Designing an antibody Fv against a stress responsive A/B barrel domain from Actinomycetes

Target sequence: MITHVVLFRFRPDARRHLESARAALASLDGQVPELRSISVGVNVLASDRAYDLGLVAQFDDLDALAAYRAHPAHRAVAATVDDHCTSTISVDYES

Starting Fv, with heavy (HC) and light (LC) chains each numbered sequentially: VH: QVQLVQSGAEVKKPGASVKVSCKASGYTFTNYYIHWVRQAPGQGLEWMGWIMPHPGITNYAQKFQGRVTMTRDTSISTAYMELSRLRSDDTAVYYCARVEFEDSSYNNRYLAYWGQGTLVTVSS VL: DIQMTQSPSSLSASVGDRVTITCRASQSVSSKLNWYQQKPGKAPKLLIYAASSLQSGVPSRFSGSGSGTDFTLTISSLQPEDFATYYCQQLGSDLSTFGQGTKVEIK

Here is the predicted structure of the unmutated complex.
Amino acid sequence: MITHVVLFRFRPDARRHLESARAALASLDGQVPELRSISVGVNVLASDRAYDLGLVAQFDDLDALAAYRAHPAHRAVAATVDDHCTSTISVDYES
Amino acid sequence: QVQLVQSGAEVKKPGASVKVSCKASGYTFTNYYIHWVRQAPGQGLEWMGWIMPHPGITNYAQKFQGRVTMTRDTSISTAYMELSRLRSDDTAVYYCARVEFEDSSYNNRYLAYWGQGTLVTVSS
Amino acid sequence: DIQMTQSPSSLSASVGDRVTITCRASQSVSSKLNWYQQKPGKAPKLLIYAASSLQSGVPSRFSGSGSGTDFTLTISSLQPEDFATYYCQQLGSDLSTFGQGTKVEIK
Repeated sequence: MITHVVLFRFRPDARRHLESARAALASLDGQVPELRSISVGVNVLASDRAYDLGLVAQFDDLDALAAYRAHPAHRAVAATVDDHCTSTISVDYES
Repeated sequence: QVQLVQSGAEVKKPGASVKVSCKASGYTFTNYYIHWVRQAPGQGLEWMGWIMPHPGITNYAQKFQGRVTMTRDTSISTAYMELSRLRSDDTAVYYCARVEFEDSSYNNRYLAYWGQGTLVTVSS
Repeated sequence: DIQMTQSPSSLSASVGDRVTITCRASQSVSSKLNWYQQKPGKAPKLLIYAASSLQSGVPSRFSGSGSGTDFTLTISSLQPEDFATYYCQQLGSDLSTFGQGTKVEIK
């Protein structure tokens, strides 16, 4: 099992898109066969190190994660969300 | 092969609404955004917005916010664009187009597949 | 909003001429710039994507260059079938803008 964690920091002028971005990422559930589960949330605690949007997703293995990243639906959503961001960070770990 | 086939020409009075359809075939409809672009006679191309067919999320150009509604019916692979409170300067050919991506980095996107266009004429 | 300004608005040229069309963005679009050709009564046809990548089936006399704010479409040797209007487009996630078009007429 691979857990995929991504945090997104938005440009100030793009923060109006936070809820739409959350919904778009969440919509990948059930649309991408290799995606076991996904949880997406908007940050609720302000701090200097806080990001604006986070996701946690699970895959059977690294091949499933790779297939998810290549899936057309994911590519469309990722492109949309990436355009709003100043920073995107991730970690992938065995679980 | 990918095809986008649009509904036929329409003639409308000012103040009415029009709903243009765009039927997709040759691919998984829910995997790709549909963009709408219009062109008034003798004028350039004007982007109107896009719809993500699943789950139906839309994004409209500011000029059309409040007058345009983009919808779809996934059971028949069809996108719709409805424009309300029509004016004579809404006379145009309306196109649907499917976005395409070049690589896995998500950076490059373009409109490679276009419908044939739908002429909407608004006249008193 | 990002504005796209094309130059010239129209031009006349002879078969065999080198034709250059420019597109300027009001702010950087990186390489997210496409070029389209449109003939009367037809839908636009993609020529160039990602500023410089030639779409499959497009003749090699077409090329694109530039990044950031300044972009160029070049036709190295104009052919009679290149009589058309050309549009640049920036295509982002929350906004897309076309240039106003450049009409190319054959002398």

Every structure and binding effect described here is computed, not measured.

1. Does HC Y32F/N107K improve predicted binding over the starting design? HC Tyr32 rests against target Pro72, and HC Asn107 grazes target Asp82. No, predicted binding declines. The variant has no reliable pose, so contacts cannot explain the loss. The start remains the working design.

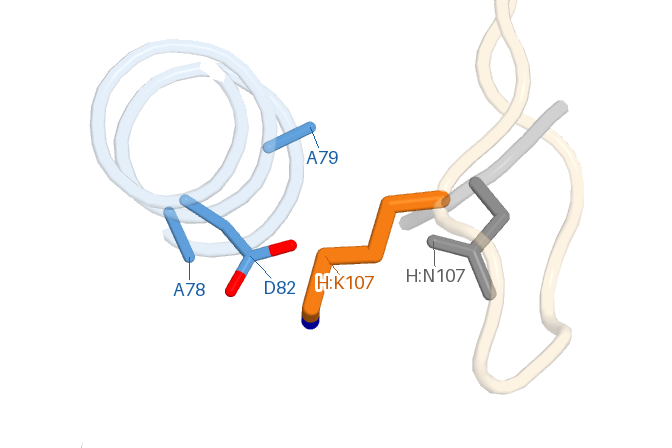
HC N107K near target Ala78, Ala79 and Asp82, with the old side chain gray, the new one orange and target residues blue. Only one of the repeated predictions is pictured each time, with dashes for its possible hydrogen bonds; only those that persist from model to model count as bonds in the text.

2. What would you expect from HC T30S/LC S93K? The backbone of HC Thr30 hydrogen-bonds to target Gln31, while LC Ser93 hydrogen-bonds to target Thr80 and Asp83. Expect much weaker binding. No dependable pose emerges. Lysine may disrupt the serine's close polar contacts, but the two changes cannot be separated.

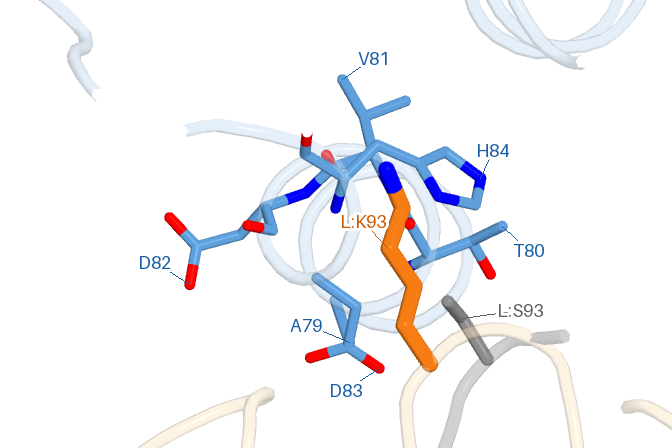
LC S93K laid onto the earlier pose, near target Thr80, Asp83 and His84.

3. Would HC Y106I bind better or worse than the working design? Tyr106, in CDR-H3, lies against target His74, Arg75, Ala78 and Ala79. Neither; the prediction is about the same. Isoleucine keeps all but His74, suggesting that a smaller hydrophobic side chain covers this helical patch adequately. The change is not kept.

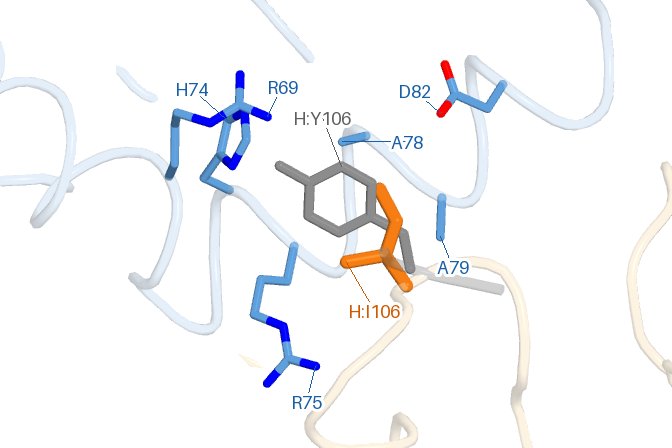
HC Y106I beside target His74, Arg75, Ala78 and Ala79.

4. Is binding lost with LC G92K? Gly92, in CDR-L3, only brushes target Asp83. Yes, predicted binding falls sharply. A nearby acid might seem to suit lysine, but the model cannot place this variant with confidence, and the cause is unclear.

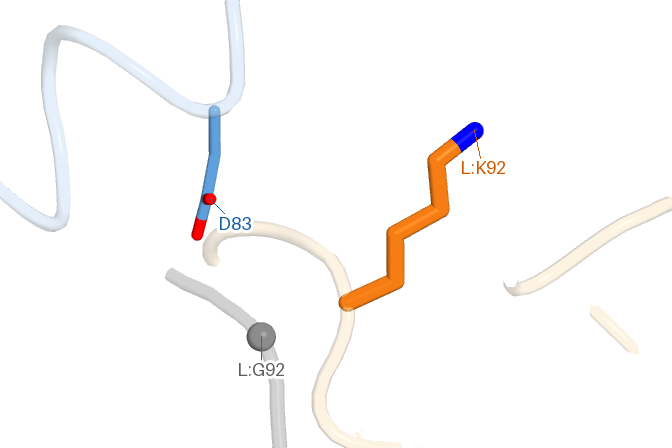
LC G92K near target Asp83.

5. Does HC Y106I/N107R improve on the working design? HC Tyr106 covers target His74, Arg75, Ala78 and Ala79, and HC Asn107 hardly reaches target Asp82. Yes, predicted binding improves. Ile106 packs as in design 3, and Arg107 forms a salt bridge with Asp82. Since Y106I alone is neutral, the gain probably comes from the long, positive arginine reaching that acid. Both changes enter the working design.

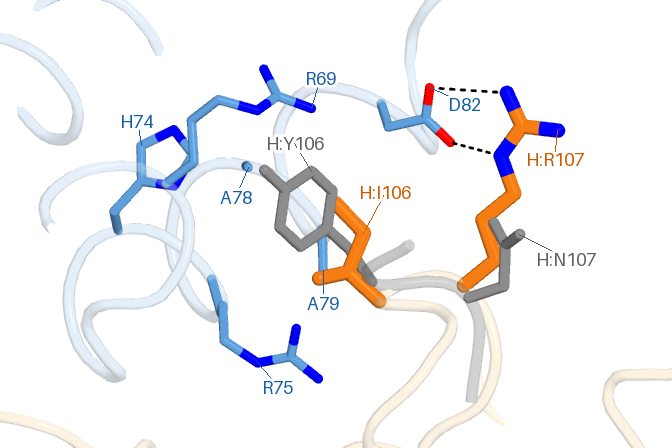
HC Y106I/N107R beside target Arg75, Ala78, Ala79 and Asp82.

6. What should happen with HC N31V? Asn31, in CDR-H1, hydrogen-bonds to target Gln31 and touches target Pro72. Expect weaker binding. The pose is uncertain, but valine's side chain cannot hydrogen-bond and may be too short to make up for that by packing.

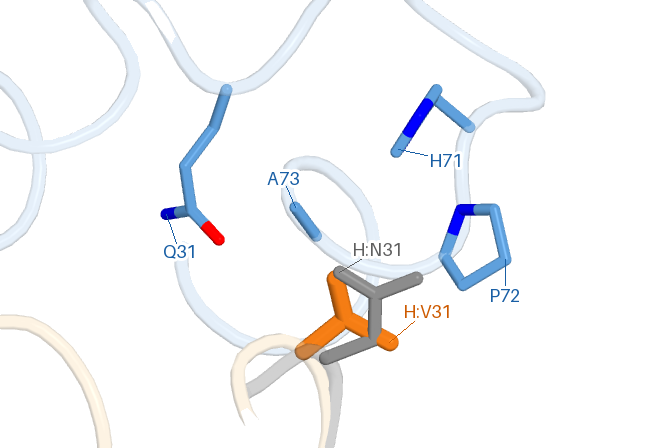
HC N31V near target Gln31, His71 and Pro72.

7. Would LC K32Y/S93Y bind better or worse? LC Lys32 forms a salt bridge with target Asp83, and LC Ser93 hydrogen-bonds to that residue and to target Thr80. Far worse, by prediction, with no trustworthy pose. Two bulky rings may fit poorly around Asp83, though neither is tested alone.

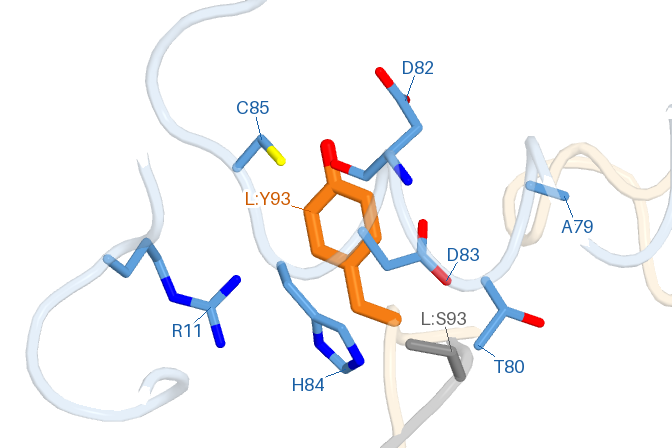
LC S93Y laid onto the earlier pose, near target Thr80, Asp83 and His84.

8. Does HC I106G/LC D94T cost binding? HC Ile106 packs against target Arg75, Ala78 and Ala79. LC Asp94 pairs with target Arg11, touches His17 and hydrogen-bonds to His84. Yes, predicted binding drops steeply, and the complex is not modelled reliably. Losing either the hydrophobic side chain or the negative charge could be responsible.

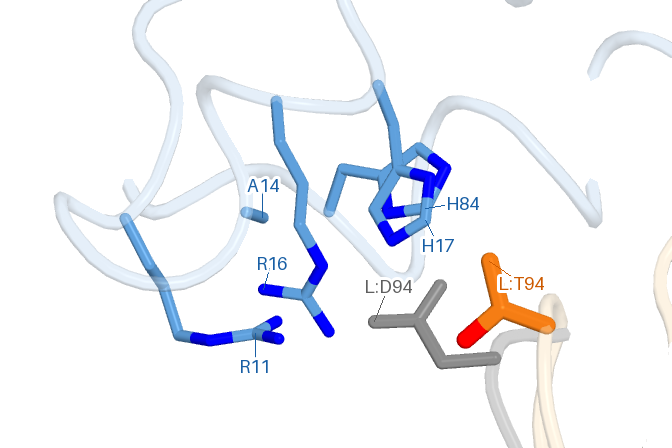
LC D94T among target Arg11, His17 and His84.

9. Is binding improved by HC Y32M/LC D94N? HC Tyr32 contacts target Pro72, while LC Asp94 engages target Arg11, His17 and His84. No, predicted binding declines greatly, again without a settled pose. Asparagine keeps aspartate's shape but not its charge, which may matter beside Arg11. However, Tyr32 is also replaced in the weaker design 1, so either position could be at fault.

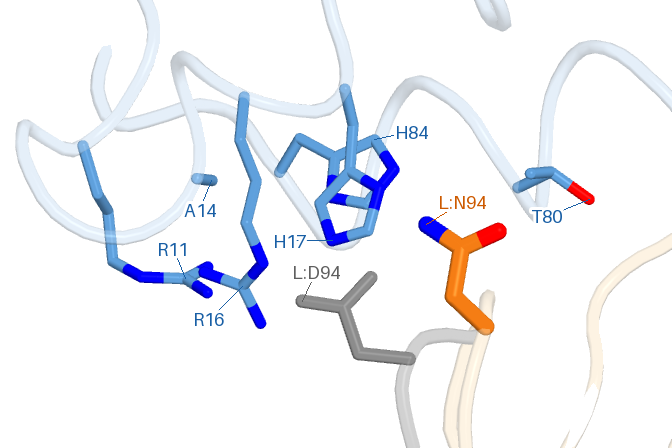
LC D94N among target Arg11, His17 and His84.

10. What would you expect of HC M52Y/LC S93T? HC Met52, in CDR-H2, sits against target Ala24 and Val77, and LC Ser93 bonds to target Thr80 and Asp83. Expect far weaker binding. No convincing pose is found. A rigid ring may crowd the space between the target helices, or threonine's extra methyl may disturb the serine's bonds.

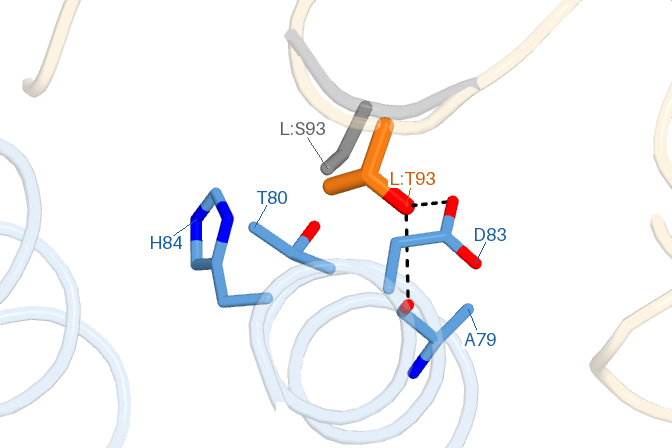
LC S93T near target Thr80, Asp83 and His84.

11. Would HC N31Y bind better or worse? Asn31 hydrogen-bonds to target Gln31 and lies against target Pro72. Better, in the prediction. Tyrosine hydrogen-bonds to target His71 and spreads over His71, Pro72 and Ala73. Unlike valine, it offers both a broad ring and a polar tip, which likely suits this junction of loop and helix. The change is carried forward.

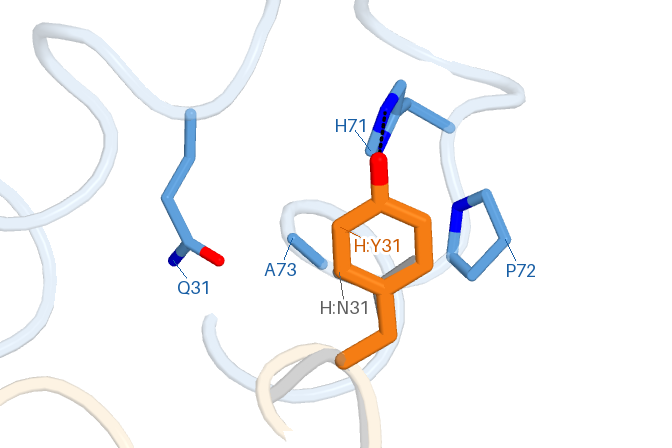
HC N31Y beside target Gln31, His71, Pro72 and Ala73.

12. Is binding lost with HC Y33L/M52L? HC Tyr33 packs against target Ala76 and hydrogen-bonds to Thr80, while HC Met52 touches target Ala24 and Val77. No, predicted binding is gained. Leu33 packs against Ala76 and Thr80, and Leu52 only skims the surface. HC Arg109 also picks up a hydrogen bond to the target Ala79 backbone. Compact hydrophobic side chains may seat this largely nonpolar face better, though neither leucine can be credited alone. Both are kept.

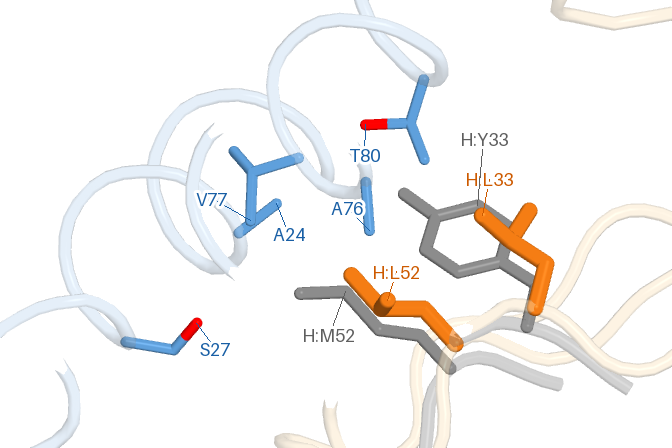
HC Y33L/M52L facing target Ala24, Ala76, Val77 and Thr80.

13. Does HC E102G/LC K32N/G92I improve binding? HC Glu102 bonds through its backbone to target Arg75, LC Lys32 pairs with target Asp83, and LC Gly92 grazes that same acid. Yes, predicted binding improves. Gly102 keeps the backbone bond, Asn32 makes no lasting contact, and Ile92 still only grazes Asp83. Elsewhere, HC Thr30 and Tyr31 gain hydrogen bonds to target Gln31. The changed residues' own contacts do not explain the gain, which may reflect a shift in seating. All three join the working design.

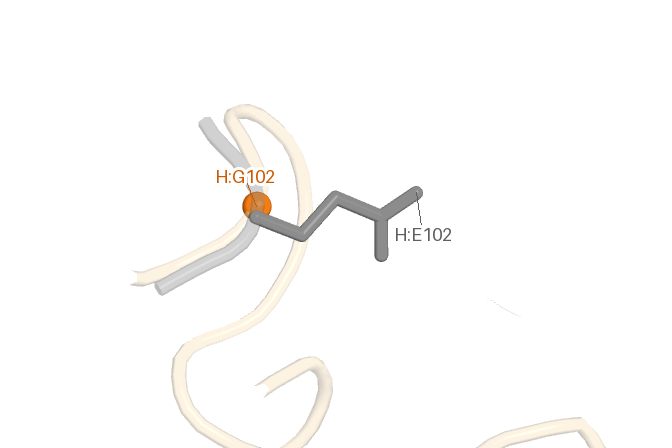
HC E102G, with no target residue close enough to be drawn.

14. What would you expect from HC R109H? Arg109, in CDR-H3, packs against target Ala79, hydrogen-bonds to its backbone and forms a salt bridge with target Asp83. Expect weaker binding. Histidine scarcely touches either residue, probably because it is shorter and mostly uncharged. Arg109 stays.

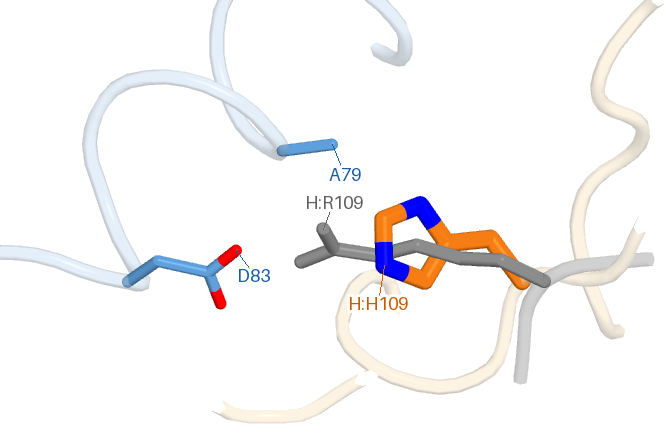
HC R109H near target Ala79 and Asp83.

15. Would HC R107N/LC S93R bind better or worse? HC Arg107 pairs with target Asp82, while LC Ser93 now only brushes target Asp83. Neither; predicted binding is about the same. Asn107 loses steady contact, and Arg93 packs against Asp83 but approaches the like charge of target Arg11. The new packing may offset the lost salt bridge. Neither change is kept.

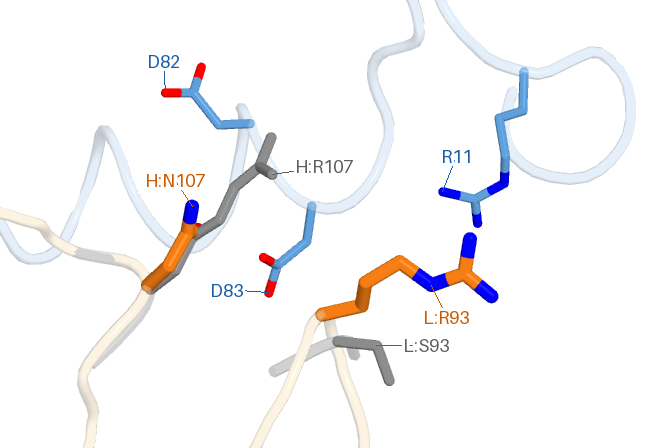
HC R107N/LC S93R near target Arg11, Asp82 and Asp83.

16. Is binding lost with HC R107K? Arg107 forms a salt bridge with target Asp82. No, it is predicted to be preserved. Lysine makes the same bridge, so either positive side chain seems to serve. This points toward Y32F as the problem in design 1, although the background differs. Arg107 stays.

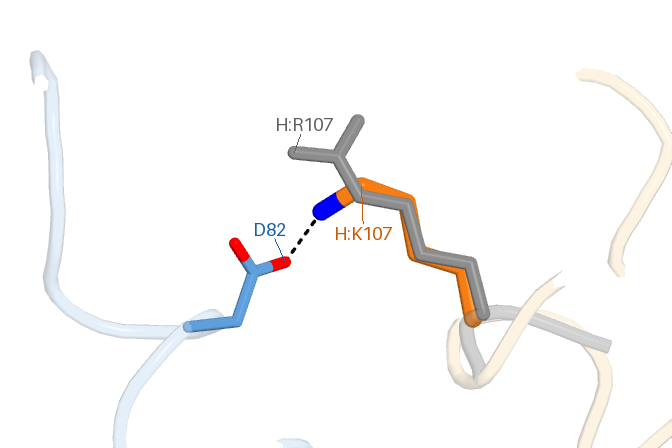
HC R107K beside target Asp82.

Design 13 is the best overall, with a confidently modelled interface and far stronger predicted binding than the start. It carries HC N31Y/Y33L/M52L/E102G/Y106I/N107R and LC K32N/G92I.

Final sequence: VH: QVQLVQSGAEVKKPGASVKVSCKASGYTFTYYLIHWVRQAPGQGLEWMGWILPHPGITNYAQKFQGRVTMTRDTSISTAYMELSRLRSDDTAVYYCARVEFGDSSIRNRYLAYWGQGTLVTVSS VL: DIQMTQSPSSLSASVGDRVTITCRASQSVSSNLNWYQQKPGKAPKLLIYAASSLQSGVPSRFSGSGSGTDFTLTISSLQPEDFATYYCQQLISDLSTFGQGTKVEIK

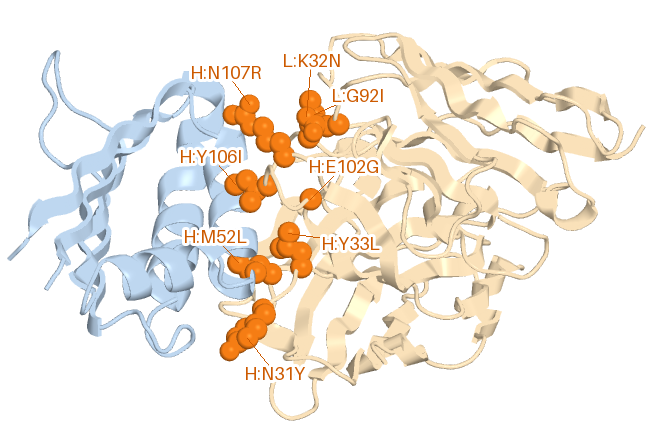
The final complex, with the target pale blue, the binder pale orange and side chains that differ from the start as orange spheres.

The predictions favor a heavy-chain grip on the target helix running from Pro72 to Asp83. Its small, largely nonpolar residues suit hydrophobic partners: HC Leu33 and Trp50 against Thr80, HC Phe101 over Ala76 and Ala79, and isoleucine or tyrosine at HC 106 over Ala78. Its acids suit long positive side chains, with arginine or lysine at HC 107 for Asp82 and arginine at HC 109 for Asp83. Tyrosine at HC 31 covers target His71 to Ala73 and, with HC Thr30, hydrogen-bonds to target Gln31. HC His54, Pro55 and Ile57, never varied here, cover target Ser20 to Ser27.

The predictions disfavor valine at HC 31, histidine at HC 109 and lysine at LC 92, where isoleucine is tolerated. Replacing HC Tyr32 or LC Asp94 looks risky, though the evidence comes only from paired changes. The same caution applies to LC Ser93 while it is hydrogen-bonded to the target; once that contact fades, arginine is tolerated there.